Target, a thioredoxin family protein from Comamonas: MQATAETTTWYVVCLCAQWCSTCRAYAPDFLAQAGLEQVGPAERYLWVDVEAHDDLLGDWDIETFPTLLIAQGDQPVFMGVLPPQIAVLARLVQSYKNEGAAPVGVNAAVAALWQQLRPRLADAK

Starting binder, a 119-residue nanobody: EVQLVESGGGVVQPGGSLRLSCAASGSTIIFEVMAWYRQAPGKQRELVALILRGGFKISADSVKGRFTISRVNAKDTVYLQMNSLRPEDTALYYCYMLGVRRGKRLEYWGQGTLVTVSS

Structure prediction before any mutation:
Amino acid sequence: MQATAETTTWYVVCLCAQWCSTCRAYAPDFLAQAGLEQVGPAERYLWVDVEAHDDLLGDWDIETFPTLLIAQGDQPVFMGVLPPQIAVLARLVQSYKNEGAAPVGVNAAVAALWQQLRPRLADAK
Amino acid sequence: EVQLVESGGGVVQPGGSLRLSCAASGSTIIFEVMAWYRQAPGKQRELVALILRGGFKISADSVKGRFTISRVNAKDTVYLQMNSLRPEDTALYYCYMLGVRRGKRLEYWGQGTLVTVSS
């Protein structure tokens, strides 16, 4: 069985709200990563306004923002909070990609959430 | 009011070891993240190592294999064991803790403890 480009792609998702001051301060560095032209299956950095997906995320117990979700294809490996520095996030992503780090903060509910969320982000305009 | 109290810095020869510690006082906050950062003269503050409440750790490539972060959740305390110290490890080392309470991010920094590695 061969992996497709989408099943080998790493997704780095920042779940945020526009009213969150930490989110506004973090956004330039995060969006600079997203603005790097990542073509193909390497890494996709995705900024998600949770209010734009309220039908899915409104009942989800996200305690604070920003909350990070990292996944390979359909398989989430991390959901949680980090210090709001892009270098910290980059080091965490490297630990999953290059060092086989164990999943953190993931369970069946997070996996189900990601399966519903990912198609909305992959086809976004 | 939460205060982070650092200790363990000092002067050491290259190849030596130090153990830094940092405890939060006056806190009912559950800290999701504890970390050590450092700032050398003329440089920006950088992550040294980070540990999550469940024990997951990351560290900077420059200290990997030499520095080990650990924490004791019941004491709200984080440690950094520093082995095989090099002159380039000379810096102010800052304790950092991140908690969440009632949906609010609560970030705390220590005042810094100086580590000097010189012969």

The site centres on a nonpolar stretch of the target, V81, L82, P83 and P84. On one side lie the target's T22 and the loop carrying T64, F65 and P66. On the other lie its strand residue F78, a helix bearing V88, R91, L92 and Y96, and a loop running through E99 to V104. The binder's CDR3 covers the central stretch and the T64 loop, CDR2 reaches across to the helix, and framework residues D61 and K64 form salt bridges with target R91 and E99, respectively.

Residues are numbered sequentially along each chain, not by an antibody scheme. Nothing here is measured: all structures and binding effects are computational predictions. Each trial starts from the best design so far, called the parent, and every substitution is in the binder.

Trial 1. Carrying F56M, the binder is probably a much stronger binder than the parent. F56, in CDR2, lies against target L92, Y96, A101 and V104, and methionine touches the same residues. Nearby, binder L52 picks up target V104. Binder D61 moves away from the like charge of target E99, while binder R105 loses its packing on target T22. A flexible nonpolar chain may settle between the helix and loop more easily than a rigid ring, though such similar contacts do not explain so large a gain. F56M is carried forward.

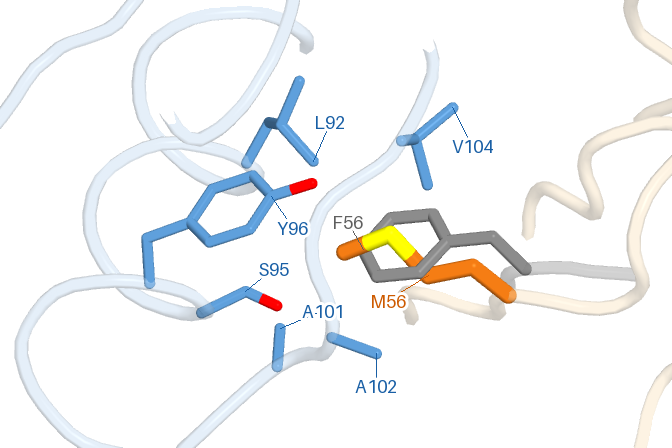
F56M beside target L92, Y96, A101 and V104, with the old side chain in gray, the new one in orange and target residues in blue. In every panel, a dashed line is a polar contact in that particular model; the text counts only contacts that most of the models share.

Trial 2. Under L98I, predicted binding to the target is worse. L98, in CDR3, rests on target V81, L82 and P83, and isoleucine keeps these partners. Binder V33 gains a contact with target V81, and binder M56 loses target V104. The contacts give no clear cause. Isoleucine is the same size as leucine but branches closer to the backbone, so shape may matter here as well as hydrophobicity. L98 stays.

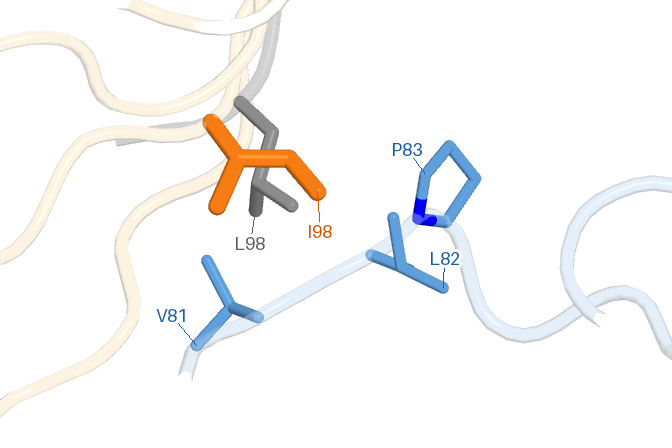
L98I with target V81, L82 and P83.

Trial 3. With L52Y and R105Y, computed binding comes out stronger than for the parent. In CDR2, Y52 keeps the leucine's contacts with target F78 and V104 and adds a hydrogen bond to the backbone of target V81. In CDR3, the parent's R105 offers only a hydrogen bond to the backbone of target L82. Y105 keeps that bond, adds one to the backbone of target P66, and packs against target T22, T64, F65, P66, V81 and P84.

Binder G103 also forms a backbone-to-backbone hydrogen bond with target F65. Binder M56 shifts from target L92, Y96 and A101 toward A102, and binder D61 is again close to target E99. Tyrosine plausibly suits both positions because it can cover nonpolar surface while bonding to exposed backbone. The gain belongs to the pair, and both substitutions are carried forward.

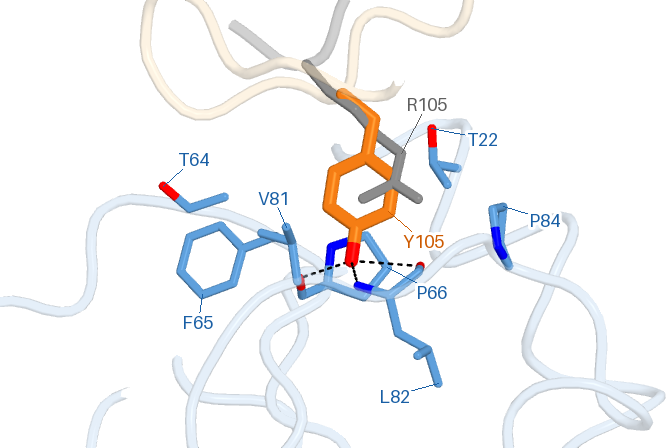
R105Y among target T22, T64, F65, P66, V81, L82 and P84.

Trial 4. Carrying L50G, the design is expected to bind far more weakly than the parent. L50, in CDR2, sits against target P83. With glycine there, the complex cannot be placed reliably, so there are no new contacts to read. Removing the side chain presumably leaves a hollow near the centre of the interface and may loosen the binder's own strand. L50 stays.

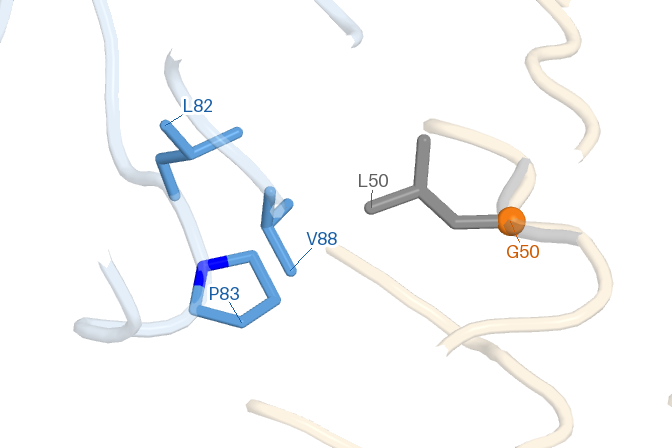
L50G, laid onto the parent's pose, with target L82, P83 and V88.

Trial 5. Under I58L and Y105W, modelled binding is worse. In CDR2, L58 meets target R91 and L92 just as isoleucine does. W105 still lies on target T22, F65, P66, V81 and P84 and reaches L68 and L82, but it loses T64 and the hydrogen bond to the L82 backbone. The bulkier ring may trade a well-placed polar bond for less useful packing, although this trial cannot separate the two substitutions. Neither is kept.

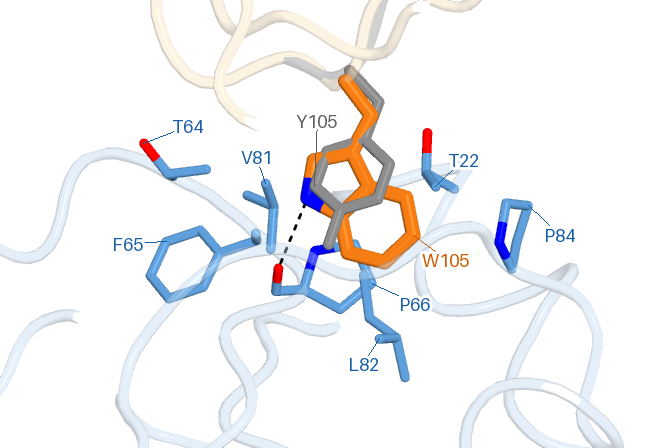
Y105W with target T22, T64, F65, P66, V81, L82 and P84.

Trial 6. With Y105T, predicted binding comes out weaker than for the parent. Of the surface the tyrosine covers, threonine touches only target V81, and the hydrogen bonds to the backbone of target P66 and L82 are gone. Binder V100 gains a contact with target V81, which evidently does not compensate. Threonine has a hydroxyl too, but seems too short to span the gap between the target's loops. Y105 stays.

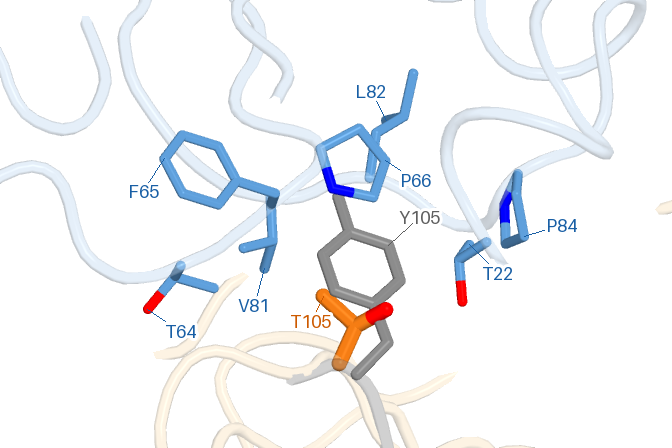
Y105T with target T22, T64, F65, P66, V81, L82 and P84.

Trial 7. Carrying V100N, the binder probably binds about as well as the parent. V100, in CDR3, leans on target T64. Asparagine keeps that contact and adds a hydrogen bond to the same threonine. A bond at the rim of an interface often just replaces one to water, which could be why it brings no net gain. The parent keeps V100.

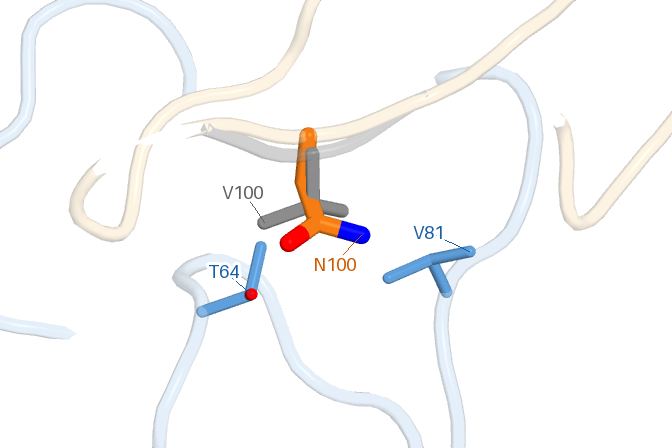
V100N beside target T64 and V81.

Trial 8. Under Y105W alone, binding is predicted to be worse. Tryptophan packs on target T22, F65, P66 and P84, but loses T64, V81 and the hydrogen bonds to the P66 and L82 backbone. Binder G103 loses its bond to target F65, while binder M56 regains target Y96. This substitution could therefore account for the decline in trial 5 without any help from I58L. Both tryptophan variants lack the bond to target L82, which suggests that the tyrosine's shape and hydroxyl matter more than aromatic area. Y105 stays.

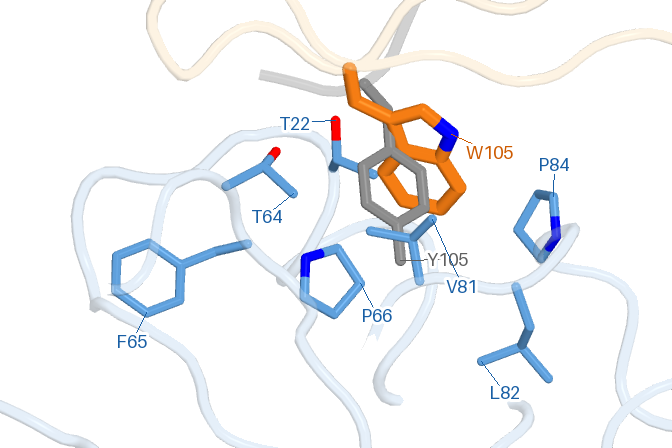
Y105W as a single substitution, with target T22, T64, F65, P66, V81, L82 and P84.

Trial 9. With L50Q and Y105R, computed binding comes out far weaker than for the parent. Q50 only grazes target P83 and V88, where leucine rests on P83. R105 touches target T22 and bonds to the backbone of F65, giving up the rest of the tyrosine's contacts. Binder L98 loses target L82, binder Y52 loses target V104, and binder M56 shifts back toward target L92 and Y96. Both substitutions put polar groups against largely nonpolar surface, a likely cost, but their shares are unknown. Neither is kept.

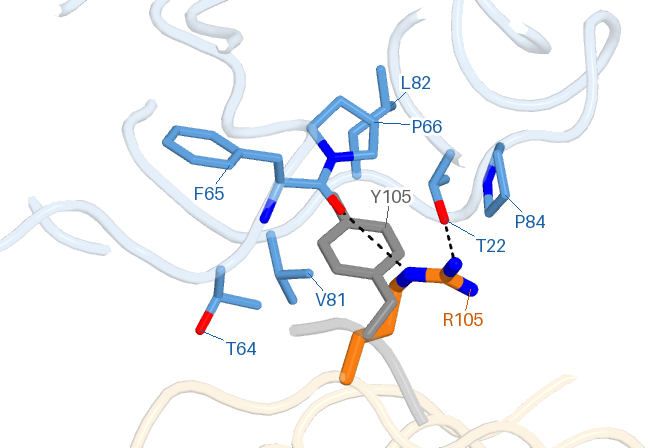
Y105R with target T22, T64, F65, P66, V81, L82 and P84.

Trial 10. Carrying L98Q and G103T, the design is probably a far weaker binder than the parent. No dependable binding arrangement emerges. In the parent, L98 covers target V81, L82 and P83, and the backbone of G103 pairs with that of target F65. Glutamine would place an amide on the nonpolar centre, and threonine could restrict a CDR3 conformation that glycine allows. Either or both may be responsible, and neither is kept.

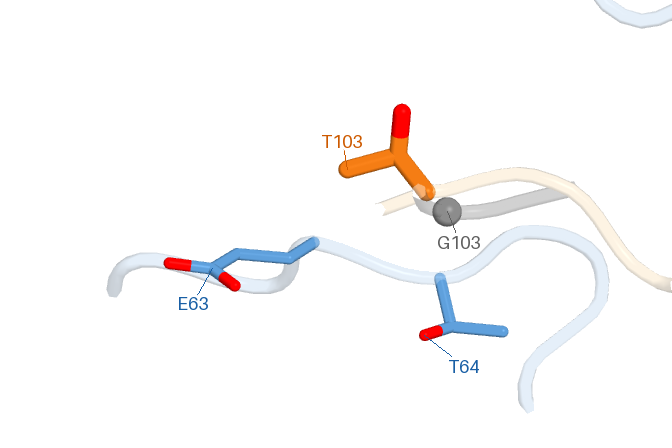
G103T, laid onto the parent's pose, near target E63 and T64.

Trial 11. Under I58V, predicted binding is essentially unaffected. The shorter valine keeps target R91 but no longer reaches L92, and binder L50 loses its contact with target P83. Packing on L92 from position 58 thus appears dispensable. The result also suggests that the value of L50 goes beyond its touch on P83. The parent keeps I58.

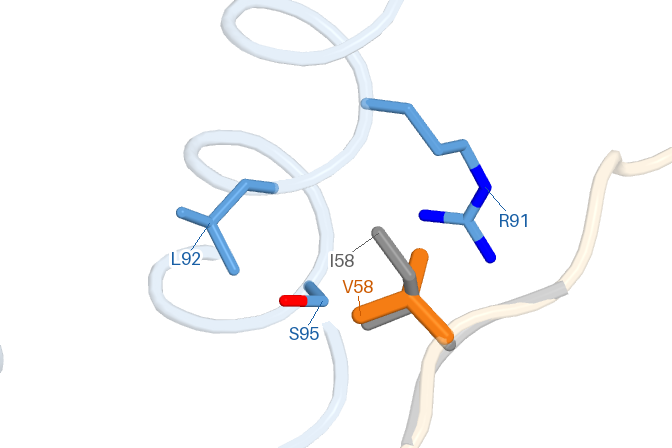
I58V against target R91, L92 and S95.

Trial 12. With L50H, modelled binding comes out weaker than for the parent. Histidine leaves target P83 and only brushes L82 and V88, while binder M56 loses target A102. A flat, polar ring probably fills this nonpolar space less well than leucine does. L50 stays.

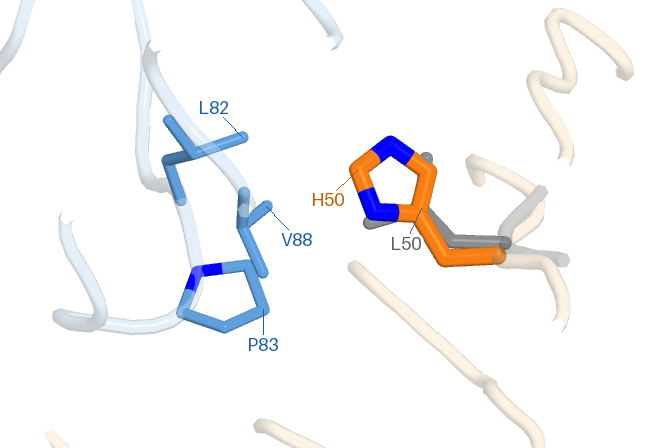
L50H with target L82, P83 and V88.

Trial 13. Carrying Y96A and L98W, the binder is expected to be much weaker than the parent. Binder Y96, in CDR3, lies against target P83, whereas alanine makes no lasting contact. W98 keeps target P83 but loses V81 and L82. The disturbance spreads along CDR3: G103 and Y105 lose their hydrogen bonds to target F65 and L82, respectively, and E107 leaves target P84. Binder M56 regains target Y96 and A101. A large ring apparently cannot make up for the one removed next to it, though the two effects are not separable. Neither substitution is kept.

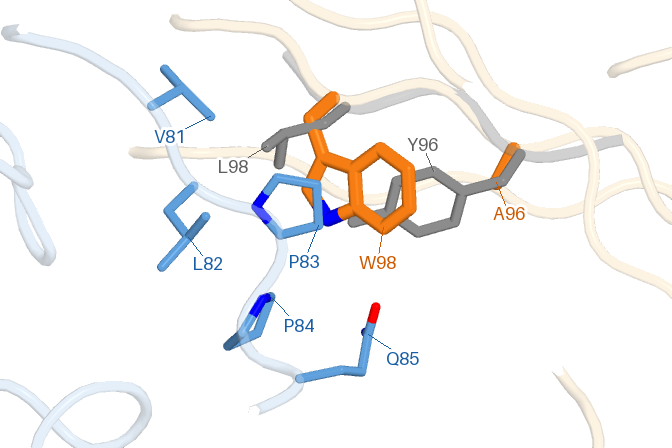
L98W and Y96A with target V81, L82, P83, P84 and Q85.

Trial 14. Under I58T, computed binding is about unchanged. Threonine still packs on target R91, gives up L92, and hydrogen bonds to R91 and S95. Binder L50 again loses target P83, and binder M56 exchanges target A102 for Y96. As at position 100, new hydrogen bonds bring no clear benefit, perhaps because these polar partners are already well served by water. The parent keeps I58.

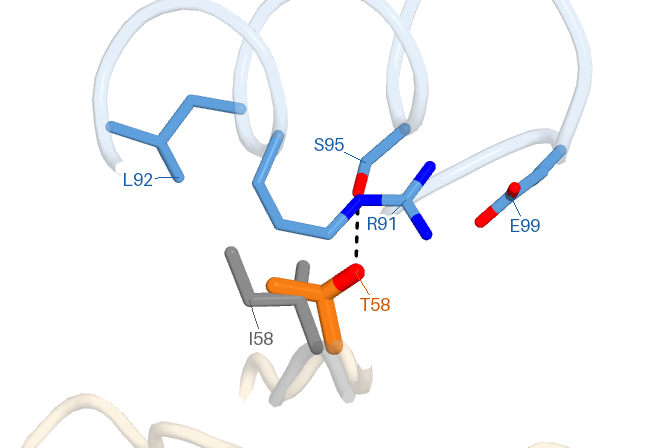
I58T with target R91, L92, S95 and E99.

Trial 15. With L50I and Y96N, predicted binding comes out far weaker than for the parent. I50 contacts target V88 instead of P83, and N96 holds no stable contact, so both positions let go of the proline. Binder L98 loses target V81 and L82, and binder G103 loses its bond to target F65, while binder M56 gains target Y96. The central packing seems to depend on several side chains fitting together, but neither substitution can be blamed alone. Both are dropped.

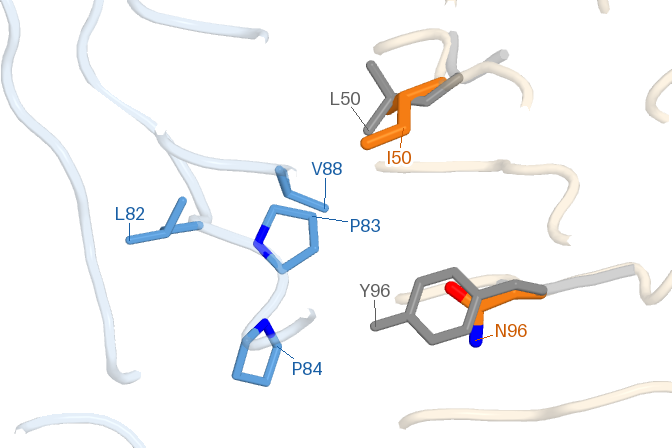
L50I and Y96N with target L82, P83, P84 and V88.

Trial 16. Carrying L98R, the design is probably a much weaker binder than the parent. The modelling finds no trustworthy placement on the target. Arginine would bring a long, charged side chain onto target V81, L82 and P83, which offer it no counter-charge. With the isoleucine result, this suggests that position 98 needs both nonpolar character and a shape like leucine's. L98 stays.

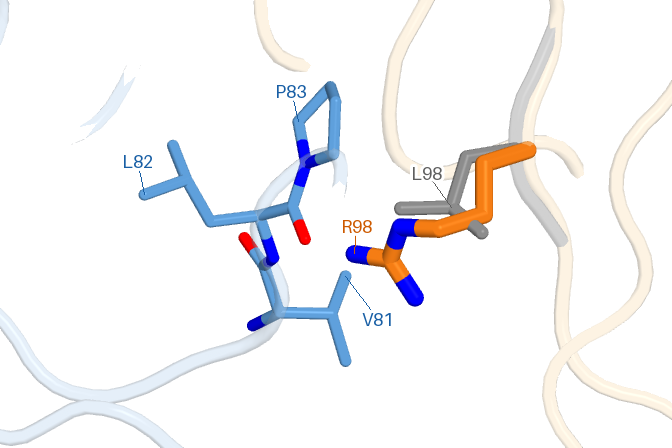
L98R, laid onto the parent's pose, with target V81, L82 and P83.

The best design overall is the one from trial 3, carrying L52Y, F56M and R105Y. It is predicted to bind far better than the starting nanobody, and its modelled interface is a confident one.

Final sequence: EVQLVESGGGVVQPGGSLRLSCAASGSTIIFEVMAWYRQAPGKQRELVALIYRGGMKISADSVKGRFTISRVNAKDTVYLQMNSLRPEDTALYYCYMLGVRRGKYLEYWGQGTLVTVSS

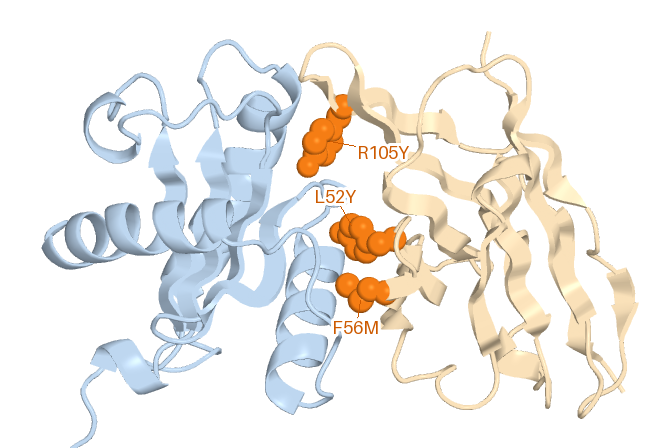
The whole final complex, with the target in pale blue, the binder in pale orange and the side chains that differ from the start as orange spheres.

The predictions favor a binder that closely covers the target's V81 to P84 stretch with nonpolar side chains. Leucine is preferred at binder positions 50 and 98, where even single substitutions are costly. Binder Y96 and G103 look worth keeping, although each is changed only alongside another residue.

Around that centre, the predictions favor tyrosine at binder position 105, packing between the target's loops and bonding to the backbone of P66 and L82. It outperforms both threonine and tryptophan. Methionine is favored over phenylalanine at binder position 56, beside target V104. Tyrosine at 52 fits against target F78 and the V81 backbone, though its own contribution is not isolated. Binder positions 58 and 100 are more forgiving and accept small polar side chains with no predicted gain. The things to avoid are cavities, polar or charged groups and changes of shape over the nonpolar centre, and a much shorter or bulkier side chain at position 105.